# Reshaping a nanobody's loops against a heavy metal transport protein

The target is a heavy metal transport/detoxification protein from Actinomycetes, or possibly one domain of it. Its binding site spans one face of a helix, a neighbouring strand and nearby loops.

Target sequence: MTTGYAVTGMTCGHCATSVTNELNRVPGVETVSVDVEGGTVTIGSTTALDDEAVRAAVDEAGYQLTGKI

Starting nanobody (VHH): QVQLVESGGGLVQAGGSLRLSCAVSGRTDSVFTVGWFRQAPGKEREFVAGIQLGLGTTYVADSAKGRFTISRDNAKNSVYLQMDSLKPEDTALYYCAASEAYVARGGYRERNFDYWGQGTQVTVSS

Predicted structure:
Amino acid sequence: MTTGYAVTGMTCGHCATSVTNELNRVPGVETVSVDVEGGTVTIGSTTALDDEAVRAAVDEAGYQLTGKI
Amino acid sequence: QVQLVESGGGLVQAGGSLRLSCAVSGRTDSVFTVGWFRQAPGKEREFVAGIQLGLGTTYVADSAKGRFTISRDNAKNSVYLQMDSLKPEDTALYYCAASEAYVARGGYRERNFDYWGQGTQVTVSS
């Protein structure tokens, strides 16, 4: 299943890898796709994600989760 | 389109080494993860090793840990699997696979890879 999140603060070309490293700790995450210009992160998972765990991971990467698409 | 061509397979004695190469061509800027999978006769295809392009983060399956190393050469758009201390159990058809997403540690599964090579045979004799 695929879940989209709006994320602000992503301004560099390496933001995707930073976000991916933190999301690796969230149970059920399998894939991460990042659109830096669009400010979105799309997560592939086996089960529904814990939105607060995703928020915490995005915060740890240095960015802000602003919504769920 | 992304094309993957594996090479480097062959026959080797137990304890020997082989280096597999995966040449990535086409829309290479859309590939964010490359992985190696293998399939022995009568078994399901299983993950061996993978590399996230960009940071270079690697993951190796427990069965290959300490023996296999995955690496890349960005100048040649190639990913390599160095296989040392080979065992007869390593005999399989080895596939290179690529994903348009960064694949997390728990996501190295066939369904998360978009492009697949034809495979190269590795045979390890006792």
């Amino acid at each position: 299943m695929t879940t989209g999140y709006a994320v602000t603060g992503m301004t560099c070309g390496h933001c995707a890898t930073s976000v991916t490293n933190e999301l690796n700790r969230v149970p059920g995450v399998e894939t991460v796709s990042v659109d830096v210009e669009g400010g979105t992160v799309t997560i592939g998972s086996t089960t529904a994600l814990d939105d607060e765990a995703v928020r915490a991971a995005v915060d740890e990467a240095g960015y802000q989760l602003t919504g769920k698409i | 389109q992304v094309q993957l061509v594996e090479s480097g397979g062959g026959l080797v004695q137990a304890g020997g080494s082989l280096r597999l190469s995966c040449a990535v061509s086409g829309r290479t800027d859309s590939v964010f993860t490359v992985g190696w999978f293998r399939q022995a006769p009568g078994k399901e295809r299983e993950f061996v090793a993978g590399i996230q392009l960009g940071l270079g983060t690697t993951y190796v399956a427990d069965s290959a840990k300490g023996r296999f190393t995955i690496s890349r050469d960005n100048a040649k758009n190639s990913v390599y699997l160095q296989m040392d201390s080979l065992k007869p159990e390593d005999t399989a058809l080895y596939y290179c696979a690529a994903s348009e997403a960064y694949v997390a540690r728990g996501g190295y599964r066939e369904r998360n890879f978009d492009y697949w090579g034809q495979g190269t045979q590795v045979t390890v004799s006792s």

Residues are numbered sequentially along each chain, without an antibody numbering scheme. Nothing was tested at the bench: all structures and effects on binding are model predictions.

At the start, the binder's CDR3 lay along the target strand, with Tyr102 and Ala104 forming backbone hydrogen bonds to target Val32 and Glu30. Binder Arg109 and Arg111 made salt bridges to Glu30, while CDR2 reached the helix. Each candidate added substitutions to the incumbent, the best design so far, and was compared with it.

## CDR2 and the middle of CDR3

L55P left the predicted ranking about the same. In CDR2, proline rested against target Thr17 just as leucine had. Either nonpolar side chain can cover a threonine's methyl group, which may explain the tie. The starting design remained the incumbent.

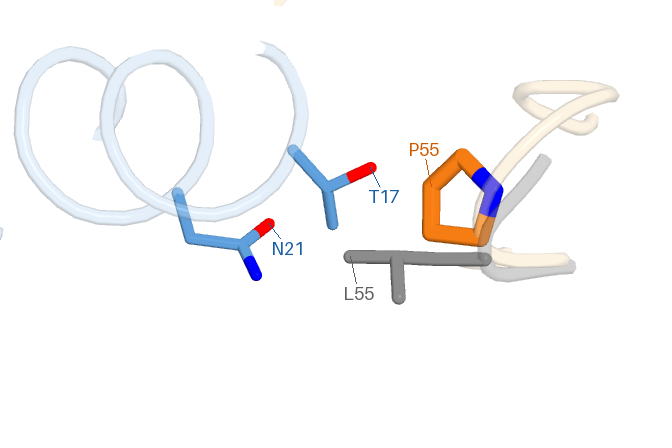
L55P near target Thr17 and Asn21, with the old side chain gray, the new one orange and target residues blue. Dashes in these pictures mark polar contacts in a single prediction; the description keeps to bonds found in a majority of the models.

L55I/V103I/A104G ranked worse and was dropped. Binder Val103 had only grazed target Glu30 and Thr31, whereas Ala104 had nestled against Val29 and Glu30. The candidate could not be placed reliably on the target. Glycine removes a methyl group and loosens the backbone, which might have weakened the strand pairing, but either isoleucine could also have contributed.

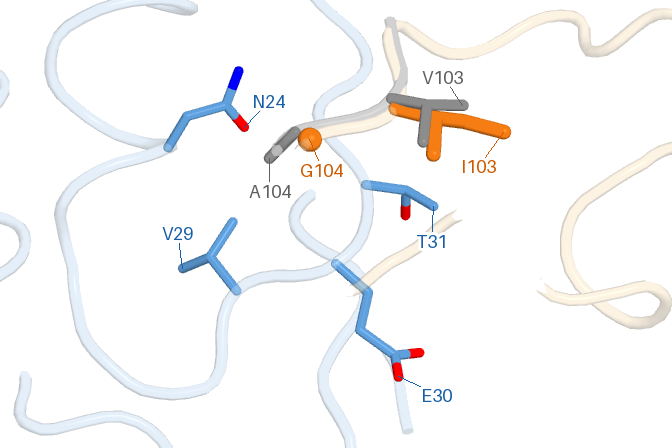
A104G and V103I beside target Asn24, Val29, Glu30 and Thr31.

G106Y was computed to be roughly neutral and was not kept. Like the glycine, this CDR3 tyrosine merely brushed target Glu30. A large ring offers little if it finds no surface to cover.

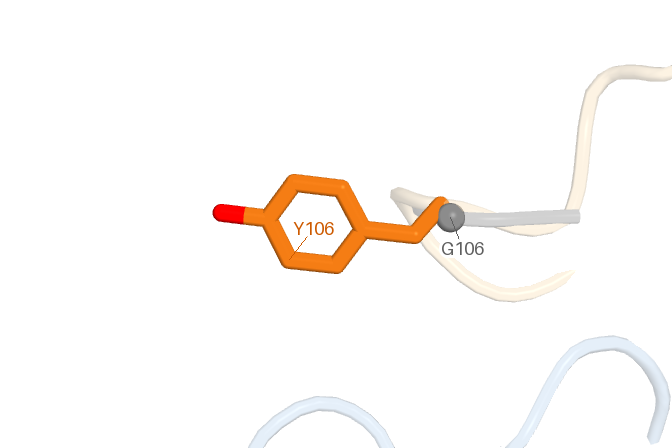
G106Y, with no target residue close enough to be drawn.

For E100L, the predicted effect was negligible, and the incumbent stayed. Binder Glu100 had made glancing contact with target Ser33, and leucine made no lasting contact. The charge at this CDR3 position apparently mattered little.

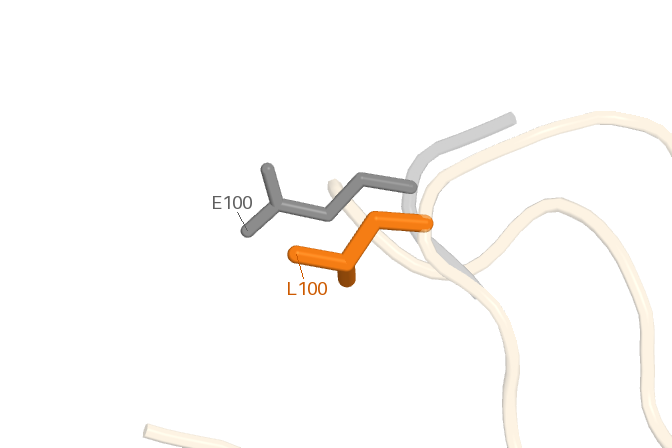
E100L, with no target residue near enough to appear.

## The CDR3 residues around target Glu30

G107W/N112T ranked far worse and was discarded. Binder Gly107 had sat at the fringe of target Glu30, while Asn112 had hydrogen-bonded to Glu30 and leaned on Thr31. No dependable binding mode emerged. Tryptophan may have crowded the loop, and the branched threonine may have been a poor stand-in for asparagine's amide.

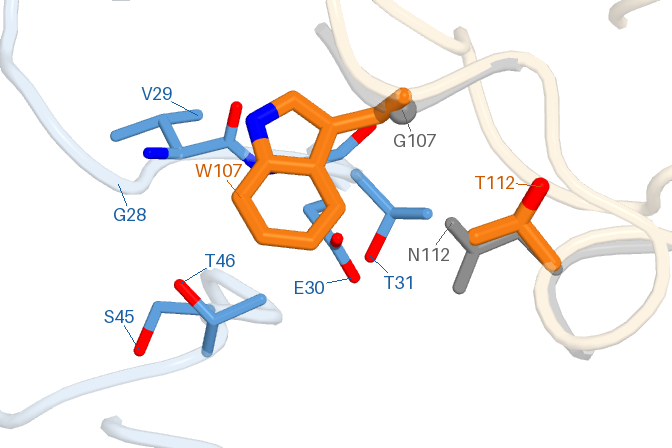
G107W/N112T laid onto the earlier design's pose, near target Val29, Glu30, Thr31 and Thr46.

L55P/A104E/N112T was expected to hurt badly, so it too was left behind. Its position on the target was uncertain. Glutamate at binder position 104 would bring a negative charge close to target Glu30, a plausible source of repulsion. However, N112T was present again, and the blame could not be assigned.

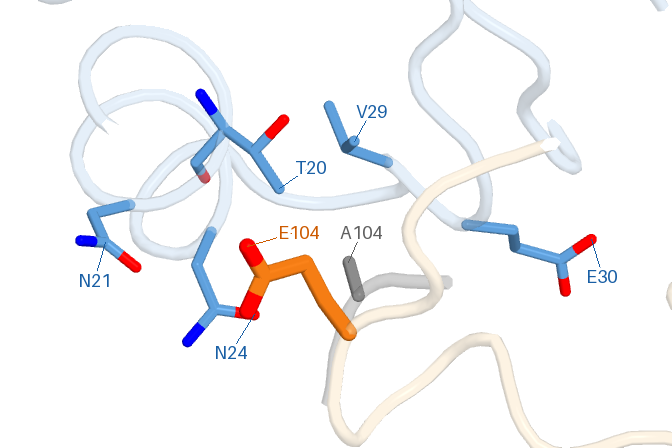
A104E laid onto the earlier design's pose, among target Thr20, Asn21, Asn24, Val29 and Glu30.

G106P/R111L ranked better and became the incumbent. Binder Pro106 lightly touched target Val29 as well as Glu30, while Leu111 gave up the arginine's salt bridge and stayed clear of the target. Proline restricts the backbone and may have held CDR3 in a suitable shape, though neither substitution was tested alone. The salt bridge from position 111 was dispensable in this combination.

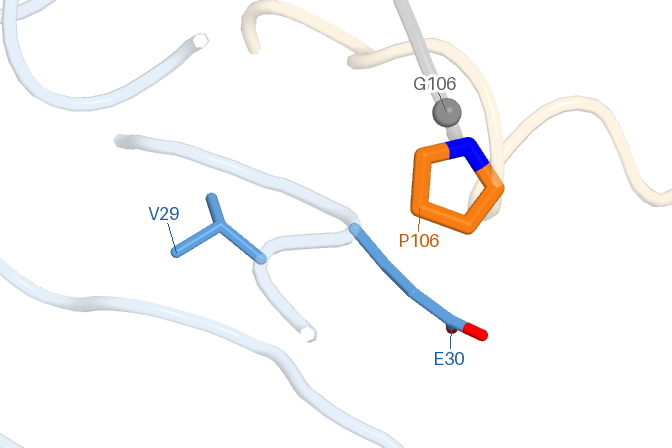
G106P next to target Val29 and Glu30.

The predicted effect of L55P/A104N was strongly negative, and the incumbent held. Binder Leu55 had by now been covering target Thr17, Thr20 and Asn21, with Ala104 still paired to Glu30. The candidate had no trustworthy placement, so there were no new contacts to explain the decline.

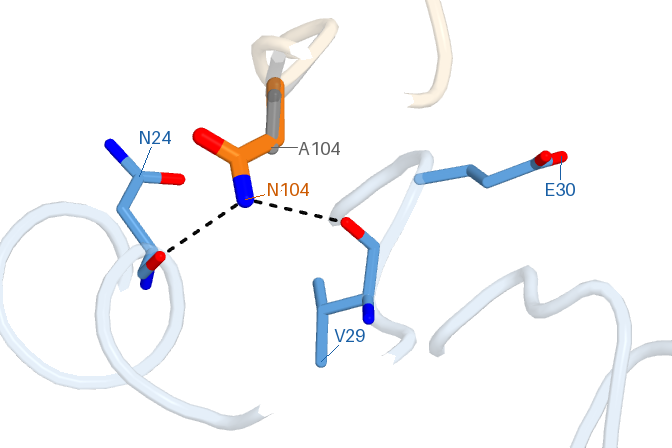
A104N near target Asn24, Val29 and Glu30.

## Where CDR2 and CDR3 meet the helix

Y59L/A101L/P106R was computed to be unfavorable and was not carried forward. Binder Leu59 lost the tyrosine's faint contact with target Asn24, Leu101 lay on Thr31 as alanine had, and Arg106 hydrogen-bonded to the backbone of Asn24 and Val26.

Elsewhere, binder Thr57 gained a hydrogen bond to target Asn21, and Tyr102 reached Ala16 and Thr17. However, binder Gln52 lost its hydrogen bond to Asn24, and Leu55 left Thr20. The new contacts apparently did not make up for what the rearrangement cost.

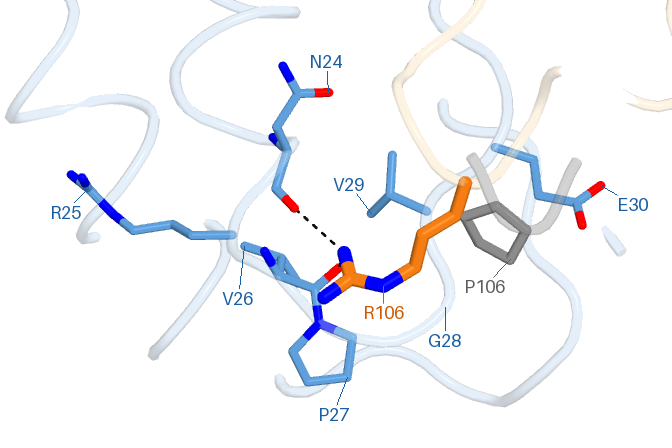
P106R beside the target stretch from Asn24 to Glu30.

Y59R/A101N ranked far worse and was set aside. The modelled complex was too uncertain to show new contacts. Asparagine put a polar amide where binder Ala101 had offered a methyl group to target Thr31, which may have fitted poorly. The charge added to CDR2 by Arg59 was another possible cause.

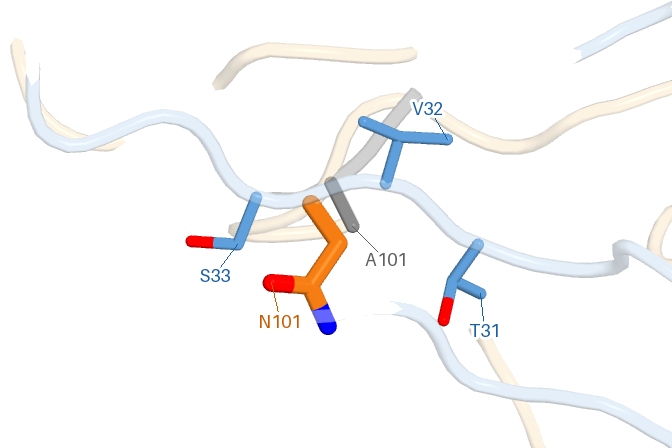
A101N opposite target Thr31, Val32 and Ser33.

L55P/A104N/L111S was expected to help, and it replaced the incumbent. Binder Pro55 kept leucine's contacts with target Thr17, Thr20 and Asn21. Asn104 preserved the backbone pairing with Glu30, lay against Asn24 and Glu30, and added hydrogen bonds to the backbone of Asn24 and Val29. A short amide is well suited to exposed backbone groups like these. Binder Asn112, meanwhile, lost its hydrogen bond to Glu30.

Only L111S separated this candidate from the much poorer L55P/A104N, yet neither leucine nor serine at 111 held any contact with the target. Serine may have suited solvent exposure or the loop's shape better in this setting. A substitution's value can depend on residues outside the interface.

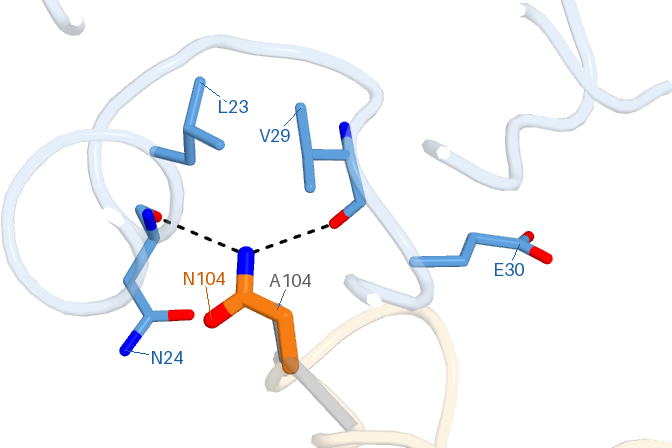
A104N among target Leu23, Asn24, Val29 and Glu30.

Q52Y/T57Y/N104Q was computed to be highly unfavorable and was dropped. Binder Tyr52 traded the hydrogen bond to target Asn24 for contact with Thr20, and Tyr57 settled on Thr17. Gln104, longer than asparagine, kept the Glu30 pairing and touched Val32, but bonded to the backbone of Thr20 instead of Asn24 and Val29.

Binder Asn112 regained its bond to Glu30, while Pro55 came away from Thr20 and Asn21, and Pro106 from Glu30. Together, the larger side chains may have displaced both loops.

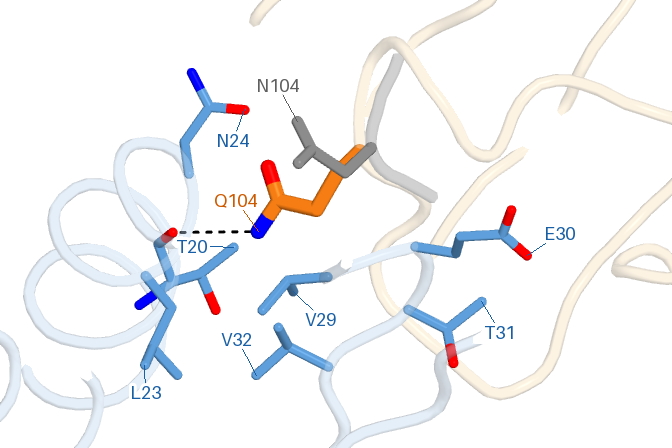
N104Q surrounded by target Thr20, Asn24, Val29, Glu30 and Val32.

G54H/P106N also ranked far worse, leaving the incumbent in place. In CDR2, His54 lacked even glycine's slight contact with target Thr17. In CDR3, Asn106 only skimmed Glu30, where proline had fitted closely. Binder Asn104 and Asn112 gained hydrogen bonds to Asn24 and Glu30, respectively, but Gln52 lost its bond to Asn24, and Pro55 left Thr17 and Thr20. Again, a poorer ranking accompanied a looser CDR2 hold on the helix.

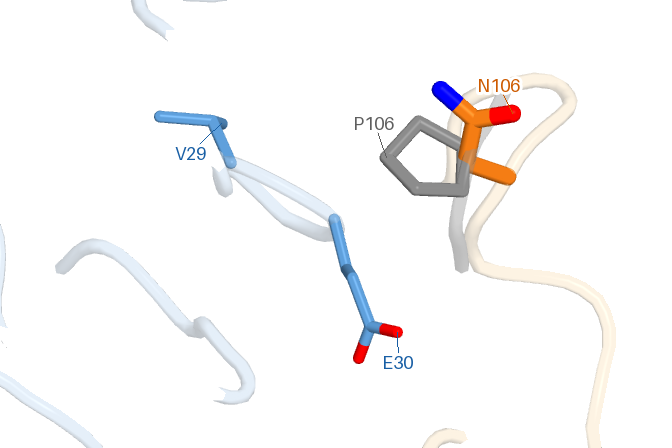
P106N beside target Val29 and Glu30.

## CDR3 along the strand, and CDR1

For G107D, the predicted effect was sharply negative, and glycine was retained. This substitution alone left the nanobody without a reliable placement. Binder position 107 bordered target Glu30, so aspartate may have been repelled. The loop might also have needed glycine's small size or backbone freedom, which would fit the earlier tryptophan result too.

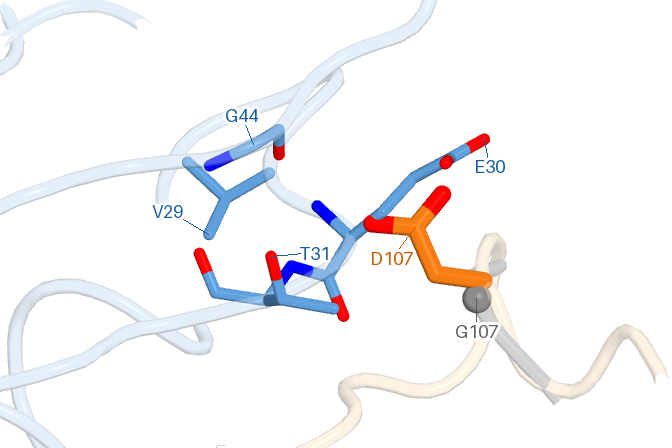
G107D laid onto the earlier design's pose, near target Val29, Glu30, Thr31 and Gly44.

P106I/G107P/N112R was expected to hurt severely and was discarded. It replaced the binder proline lying against target Glu30, stiffened position 107, and put a long, charged side chain where Asn112 had met Thr31. No convincing complex was predicted. The result fitted a need for glycine at 107, although the substitutions could not be separated.

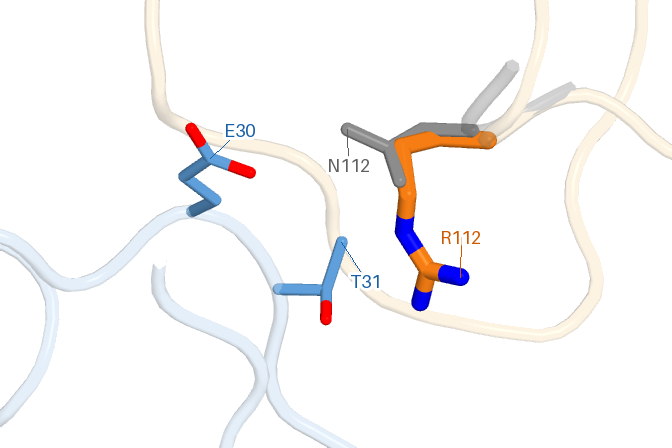
N112R laid onto the earlier design's pose, beside target Glu30 and Thr31.

F32H ranked better and became the incumbent. Neither phenylalanine nor histidine at this CDR1 position made sustained contact with the target, so the contacts did not explain the gain. The smaller, more polar ring may have influenced the neighbouring loops.

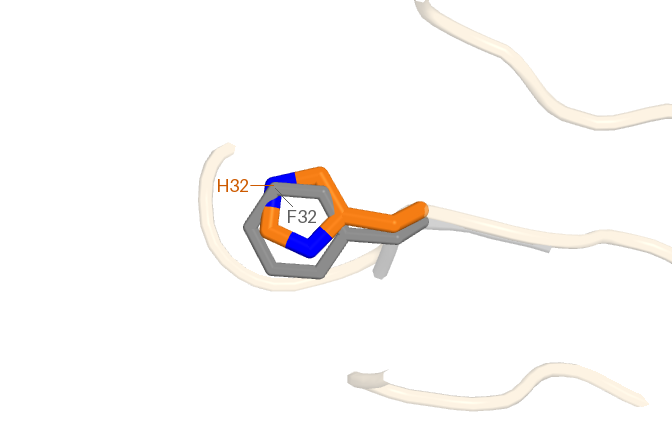
F32H, with no target residue close enough to be shown.

Y102L/V103R/P106N was computed to be very unfavorable and was not adopted. Binder Tyr102 had lain against target Thr20 and Val32 while pairing with the Val32 backbone. The candidate's placement was unresolved. Leucine could in principle keep that pairing but lacks the broad ring. The charge at the marginal position 103 or the loss of Pro106 could also have been responsible.

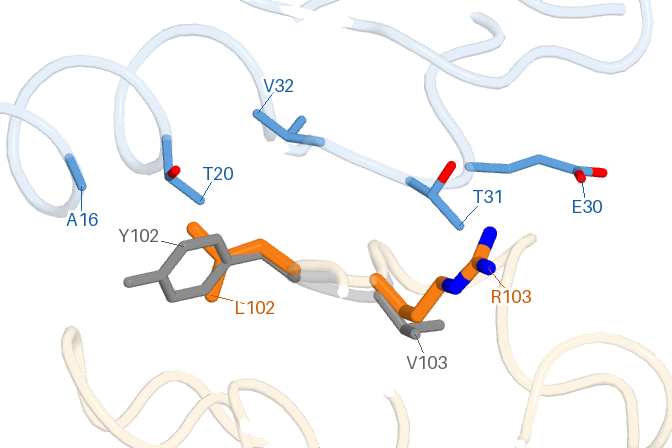
Y102L and V103R laid onto the earlier design's pose, near target Ala16, Thr20, Glu30, Thr31 and Val32.

## The assembled interface

The best design carried F32H/L55P/A104N/G106P/R111S. It ranked far better than the start, and its interface was predicted with confidence.

Final sequence: QVQLVESGGGLVQAGGSLRLSCAVSGRTDSVHTVGWFRQAPGKEREFVAGIQLGPGTTYVADSAKGRFTISRDNAKNSVYLQMDSLKPEDTALYYCAASEAYVNRPGYRESNFDYWGQGTQVTVSS

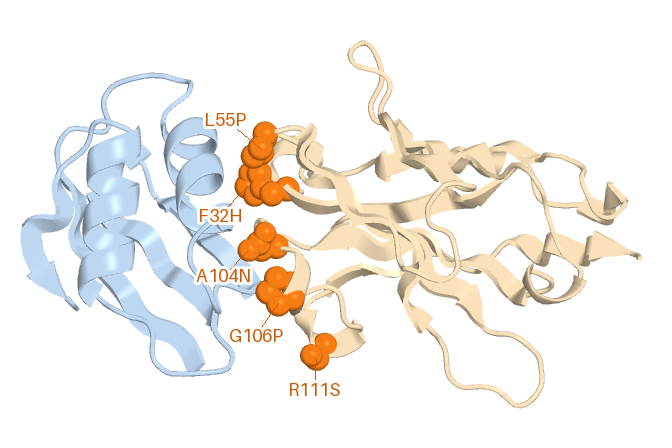
The whole final complex, with the target pale blue, the binder pale orange and side chains that differ from the start as orange spheres.

The predictions favor a CDR3 that pairs with the target strand, through the backbones of binder positions 102 and 104 opposite target Val32 and Glu30. Around that pairing, they favor tyrosine at 102 to cover Thr20 and Val32, and asparagine at 104 to reach the backbone of Asn24 and Val29. Binder Ala101 and Asn112 supply compact contacts with Thr31, while Pro106 and a positive charge from Arg109 meet Glu30. On the helix, the preferred CDR2 offers Gln52 as a hydrogen-bonding partner for Asn24 and a nonpolar side chain at 55, proline or leucine, against Thr17 and Thr20.

Away from the target, the predictions favor histidine at binder position 32 and, alongside Pro55 and Asn104, serine over leucine at 111. They argue against replacing Gly107, most directly with aspartate. More tentatively, since these substitutions came in groups, they discourage an acidic residue at 104, replacing Tyr102 or Asn112, and bulky CDR2 side chains that may cost the hold on the helix.